Q: The target is a putative bacterial DNA-binding protein: MMGKRILEDHDAWMRDDMQYREAYEALEPEFAVAEALVKARSEAGMTQADVAALLGVKQPAVARIEAGKNVSLKTLEKYAKALGRRIKIDLVHI

The starting binder is a nanobody: QVQLVESGGGLVQVGGSLRLSCVVSGSSFDDSLVGWYRQAPGKRREMVADILSEDGTLYAGSVKGRFTISRDNAKKTSYLQMNNVKPEDTGVYYCRLVSDNVYWGQGTQVTVSS

Predicted starting complex, target first:
Amino acid sequence: MMGKRILEDHDAWMRDDMQYREAYEALEPEFAVAEALVKARSEAGMTQADVAALLGVKQPAVARIEAGKNVSLKTLEKYAKALGRRIKIDLVHI
Amino acid sequence: QVQLVESGGGLVQVGGSLRLSCVVSGSSFDDSLVGWYRQAPGKRREMVADILSEDGTLYAGSVKGRFTISRDNAKKTSYLQMNNVKPEDTGVYYCRLVSDNVYWGQGTQVTVSS
């Protein structure tokens, strides 16, 4: 059972392997969202202020969105649309 | 290139105080979001506080009123003042910078003992 064995190995590695634990935690949705948003803006050559103007908000609001904490799907969609992007979500195996 | 170096961790007694520092090099600091996160063994890394400016601070409910985040843009440094510490504050404390990219420091250990 590949799925079960991978999960059992995951639990053991989370407990015992610091490098694995750190890599797994870097994939936390909050952190993954933050990296994706900042990367998309950077690739567009825009500042946080530029995105703020497009969204009709102030720059601190964009900085908070880019931190990735408590970001709604609606907010992600608005941010992506402002940059001419679409959201694609994949659920991948651990 | 960009480096975040946390310092000031160590052993502190319950109810005591400790001040952490995060020095940033190689990045624009003034317009960035600086955050402090912590991680206890076997738990997920959680937000403690973040700051854009003195008016732009946020705190986790568990530390509000006990911890104070601040920044000194001239020194490219963020501080986390930890007062009235509790056993649940034990963990590795990480500095995070959101600027042109997302950056993390290596962490500094805080251990609260009785």
């Amino acid at each position: 059972m590949m799925g079960k064995r991978i999960l059992e190995d995951h639990d053991a590695w989370m407990r015992d392997d610091m490098q694995y634990r750190e890599a797994y935690e870097a994939l936390e949705p909050e952190f993954a969202v933050a990296e994706a948003l900042v990367k998309a803006r950077s690739e567009a050559g825009m500042t946080q202020a530029d995105v703020a103007a497009l969204l009709g908000v102030k720059q601190p609001a964009v900085a908070r969105i880019e931190a990735g904490k408590n970001v709604s799907l609606k907010t992600l969609e608005k941010y992506a649309k402002a940059l001419g992007r679409r959201i694609k979500i994949d659920l991948v195996h651990i | 290139q960009v480096q975040l170096v946390e310092s000031g961790g160590g052993l502190v007694q319950v109810g005591g105080s400790l001040r952490l520092s995060c020095v940033v090099s190689g990045s624009s600091f003034d317009d960035s979001l600086v955050g402090w996160y912590r991680q206890a063994p076997g738990k997920r890394r959680e937000m403690v506080a973040d700051i854009l400016s003195e008016d732009g601070t946020l705190y986790a409910g568990s530390v509000k009123g006990r911890f104070t985040i601040s920044r000194d843009n001239a020194k490219k440094t963020s501080y986390l003042q930890m007062n009235n510490v509790k056993p649940e504050d034990t963990g590795v404390y990480y500095c995070r910078l959101v600027s042109d990219n997302v950056y993390w420091g290596q962490g500094t250990q805080v251990t609260v003992s009785s």

How does it sit?

A: Every structure and binding outcome here is computed rather than measured. Numbering is sequential along each chain, not by an antibody scheme.

The binder's CDR2 meets target Pro60, Ala63 and Arg64, with Asp50 forming a salt bridge to that arginine. CDR3 lies against target Ala34, Glu35, Val38, Arg41, Glu66 and Ala67. Framework residues Tyr37, Arg45 and Trp104 gather around target Phe31.

Q: V98I+S99A: good idea or bad idea for binding?

A: Good idea: predicted affinity rises sharply, and this design becomes the parent. In CDR3, Ile98 keeps valine's contact with target Glu66 and also reaches Ala67. Position 99 bonds to target Arg41 through its backbone, which needs no serine hydroxyl. Extra packing may explain the gain, but neither substitution is tested alone.

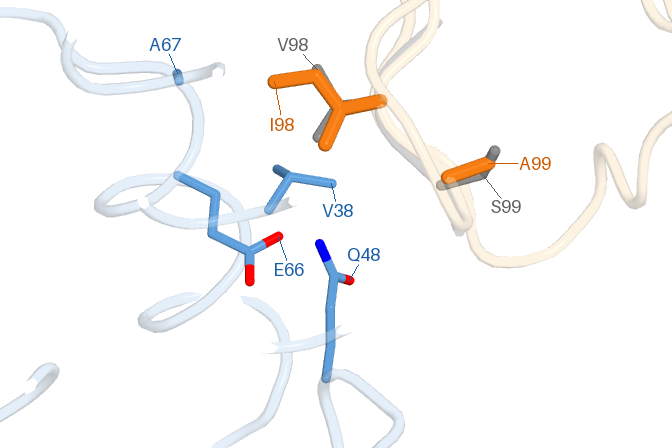
V98I+S99A beside target Val38, Glu66 and Ala67, with old side chains gray, new ones orange and target residues blue. Here and below, any dashes link polar atoms that lie close in one sampled model; the text follows the consensus of the predictions, so the two can differ.

Q: What is the impact of L52F+G56S on binding strength?

A: Predicted strength increases, making this the parent. In CDR2, Leu52 touches target Pro60 and Arg64, while the broader phenylalanine spans Gln59, Pro60 and Ala63. Ser56 keeps glycine's backbone hydrogen bond to target Arg64 and adds one through its hydroxyl. Either could help.

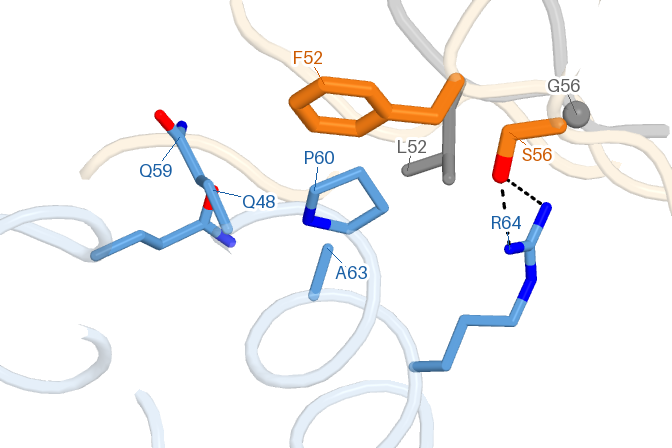
L52F+G56S beside target Gln59, Pro60, Ala63 and Arg64.

Q: Is binding diminished with S56A+A99D?

A: Yes, greatly, in the prediction. Ala56 loses serine's hydrogen bonding to target Arg64, while Asp99 keeps the backbone bond to Arg41. Binder Ile98 also slips off target Ala67. The lost bonding is a plausible cause, though the new charge may contribute.

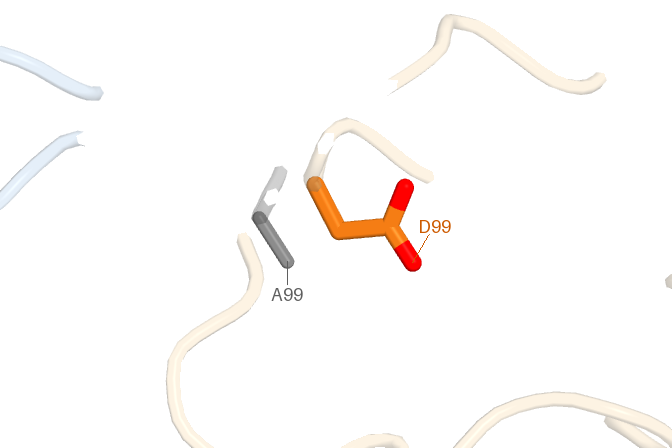
A99D, with no target residue close enough to draw.

Q: Does A99L+D100G disrupt association?

A: Yes, modelled association suffers badly. In the parent, Ala99 bonds to target Arg41 and Asp100 grazes target Val38 and Ser42. This design cannot be placed reliably, so contacts offer no explanation.

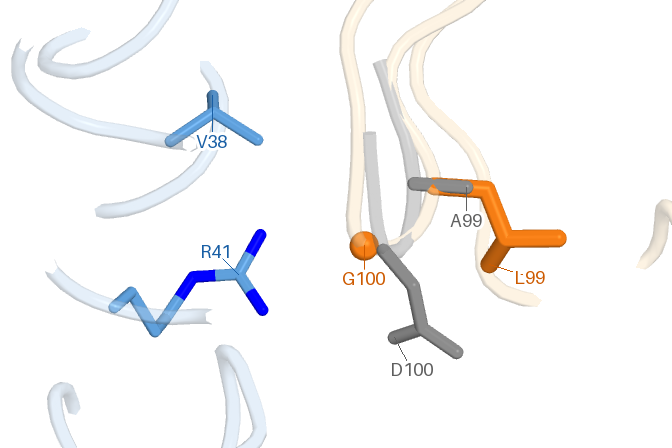
A99L+D100G overlaid on the parent's pose, near target Val38 and Arg41.

Q: Does the D31N+V102G design lose affinity?

A: Yes, a large loss is predicted. In CDR1, Asn31 preserves the backbone bond to target Gln59. In CDR3, Val102 rests against target Glu35 and Val38, whereas glycine only brushes Val38. Removing that side chain probably costs packing and may loosen the loop.

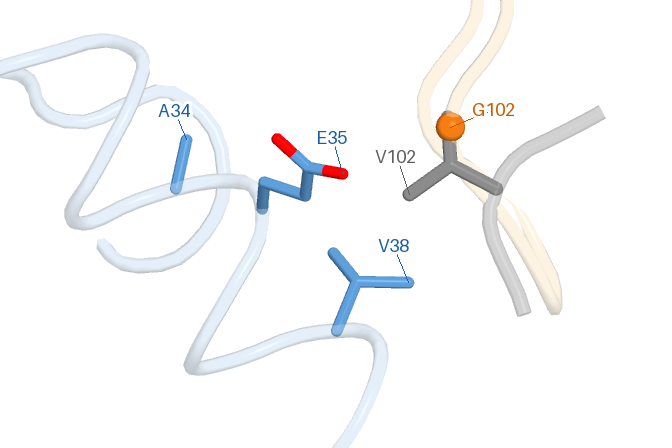
V102G beside target Ala34, Glu35 and Val38.

Q: Is L33V+R96M a good idea or a bad one?

A: Bad: computed binding drops steeply. The parent's Leu33 in CDR1 touches target Ala63 and Arg64, and its Arg96 in CDR3 bonds to the backbone of target Ala67. No dependable pose emerges, but valine's shorter reach or methionine's inability to donate that hydrogen bond could matter.

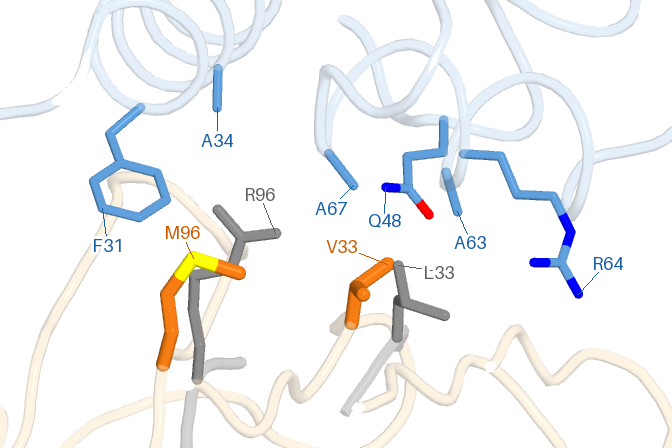
L33V+R96M near target Phe31, Ala63, Arg64 and Ala67.

Q: How does D50N+I98D affect binding strength?

A: Predicted strength decreases, and the binder sits differently. Neutral Asn50 gives up the salt bridge to target Arg64. Asp98 trades isoleucine's packing against target Glu66 and Ala67 for a salt bridge with Arg41 and contact with Gln48. The new charge pair apparently fails to repay the losses.

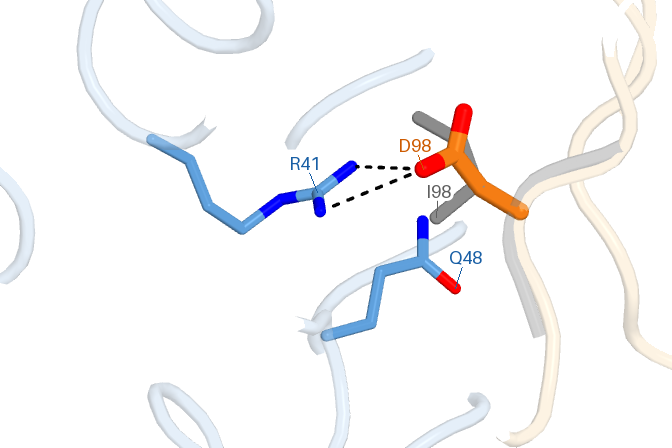
I98D near target Arg41 and Gln48, with the parent overlaid on the new pose.

Q: Is binding diminished with T57Q+A99N?

A: No, it is predicted to be about the same, and the parent stays. Either residue at CDR2 position 57 merely skims target Arg64, and Asn99 retains the backbone bond to Arg41. Neither side chain seems to contribute much.

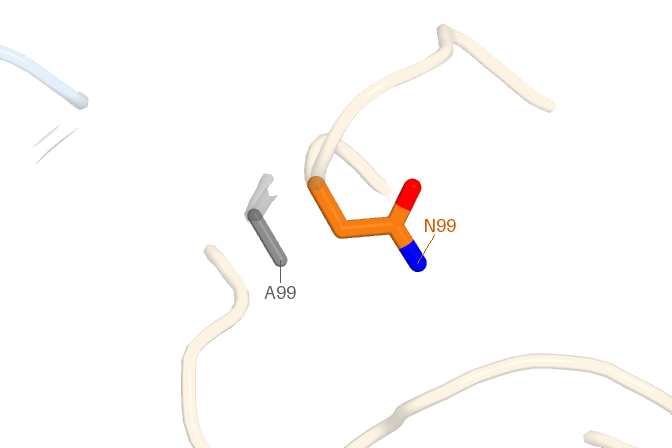
A99N, with no target residue within drawing range.

Q: Does E54D+V102S disrupt association?

A: No, modelled association improves, and this becomes the parent. Position 54 in CDR2 has no lasting target contact either way. Ser102 still touches target Val38, and its hydroxyl bonds to Glu35, which valine could only lean on.

That bond may help, though the pose also shifts. Binder Tyr37 and Arg44 gain contact with target Leu27, and Arg44 loses its salt bridge to target Glu28. Binder Leu33 moves from target Ala63 and Arg64 to Ala67.

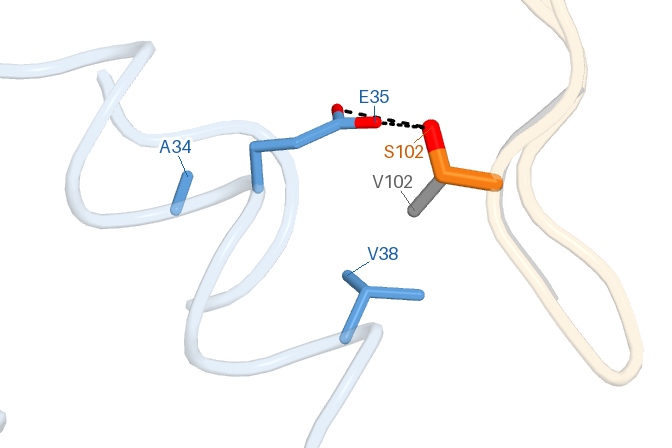
V102S beside target Ala34, Glu35 and Val38.

Q: Does L33R+I98G cost affinity?

A: Yes, predicted affinity falls sharply. The parent's Leu33 covers target Ala67, and its Ile98 now meets target Val38 and Glu66. The new placement is uncertain, but adding charge and removing a side chain plausibly spoil this nonpolar packing.

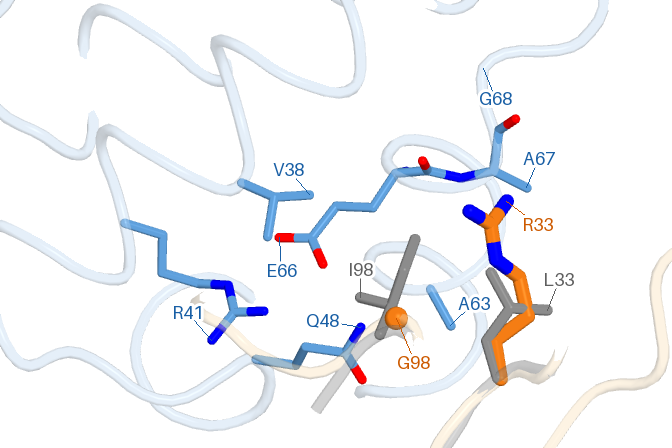
L33R+I98G overlaid on the parent's pose, near target Val38, Glu66 and Ala67.

Q: L33F+S56Q: good or bad for binding?

A: Bad: expected binding drops. Phe33 still touches target Ala67, and Gln56, like serine, bonds to target Arg64. Both side chains are larger, but the contacts do not explain the decline.

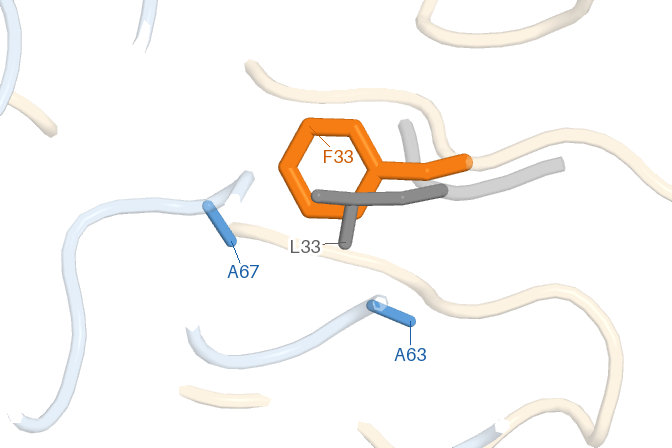
L33F beside target Ala63 and Ala67.

Q: What does S53T+S102E do to binding strength?

A: Computed strength decreases greatly, with no trustworthy pose. The parent's Ser53 in CDR2 hardly reaches target Gln59, while its Ser102 bonds to target Glu35. Glutamate at 102 might repel that acid.

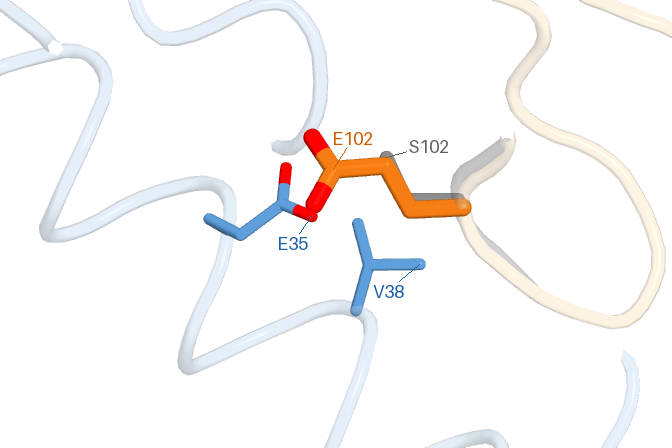
S102E overlaid on the parent's pose, near target Glu35 and Val38.

Q: Is binding diminished with D31Q+D100S?

A: Yes, predicted binding is much weaker. Gln31 loses a faint contact with target Gln59, while Ser100 keeps the backbone bond that Asp100 now makes to target Ser42. The pose shifts, and binder Asn101 loses its own bond to Ser42. Aspartate may help shape the loop, though these small changes leave the cause uncertain.

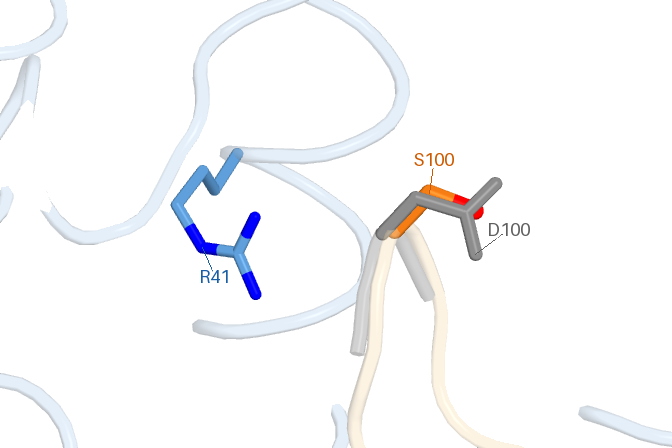
D100S near target Arg41.

Q: Does S53G+D100P disrupt association?

A: Yes, severe disruption is predicted, and the pose is unresolved. Ser53 only grazes target Gln59 in the parent, but Asp100 bonds through its backbone to target Ser42. Proline could distort that backbone, and glycine could slacken CDR2.

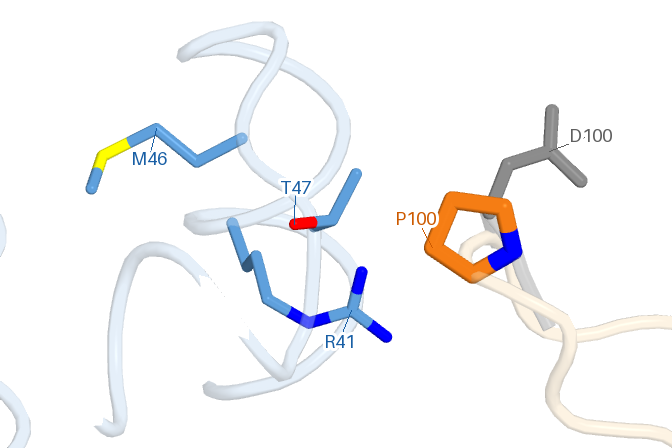
D100P overlaid on the parent's pose, near target Arg41, Met46 and Thr47.

Q: Does the L33N+I98A design lose affinity?

A: Yes, the computed loss is large. Asn33 touches target Ala63 instead of Ala67. Ala98 gives up isoleucine's packing against target Val38 and Glu66, leaving only glancing contacts. New contacts elsewhere apparently cannot replace the lost hydrophobic bulk.

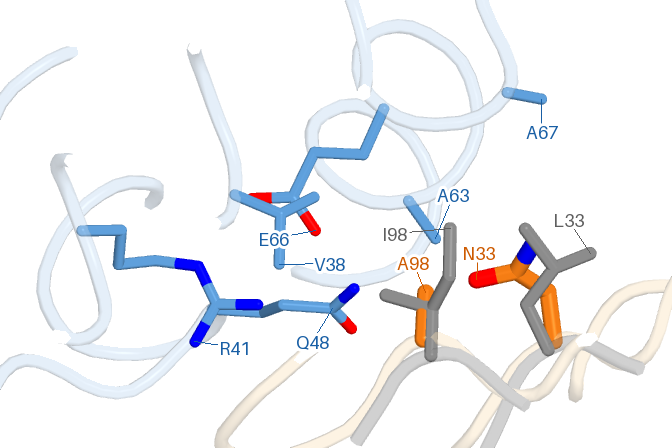
L33N+I98A near target Val38, Ala63, Glu66 and Ala67.

Q: S56R+S102F: good idea or bad?

A: Bad: predicted binding drops heavily, with no reliable placement. The parent's serines bond to target Arg64 and Glu35, respectively. Arg56 might repel the target's arginine, while Phe102 lacks a hydroxyl and may crowd the helix.

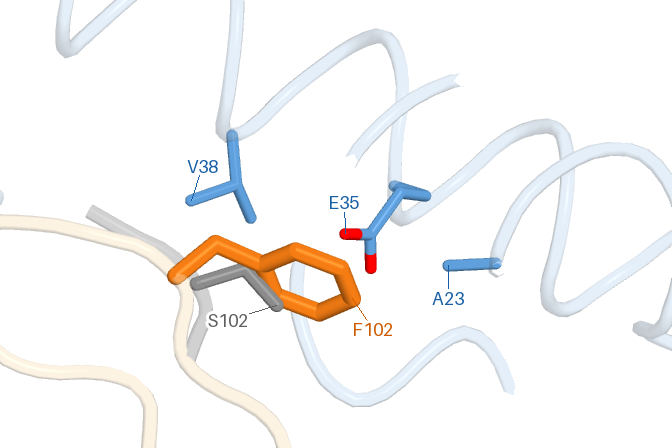
S102F overlaid on the parent's pose, near target Ala23, Glu35 and Val38.

Q: Which design is best overall?

A: The one carrying L52F+E54D+G56S+V98I+S99A+V102S, predicted to bind far better than the start: QVQLVESGGGLVQVGGSLRLSCVVSGSSFDDSLVGWYRQAPGKRREMVADIFSDDSTLYAGSVKGRFTISRDNAKKTSYLQMNNVKPEDTGVYYCRLIADNSYWGQGTQVTVSS

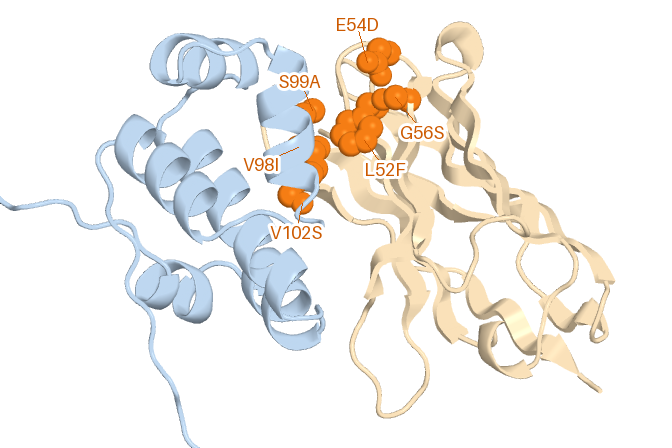
The final complex, with the target pale blue, the binder pale orange and side chains that differ from the start as orange spheres.

Q: What does this target want from a binder?

A: The predictions favor hydrophobic packing flanked by small hydrogen-bonding side chains. Binder Ile98 covers target Val38 and Glu66, while binder Leu33 and Phe52 cover the helix around target Ala67. Serines at 56 and 102 suit target Arg64 and Glu35. Binder Arg96 and Trp104 also engage Glu35, and the framework covers target Leu27 and Phe31.

Binder positions 99 and 100 hold target Arg41 and Ser42 through the backbone, with alanine or asparagine tolerated at 99 and aspartate favored at 100.

The predictions disfavor small or charged residues at 98, bulky ones at 56 or 102, glycine at 102, and replacing Leu33 or Asp100. Because the substitutions come in pairs, each single-position preference remains an inference.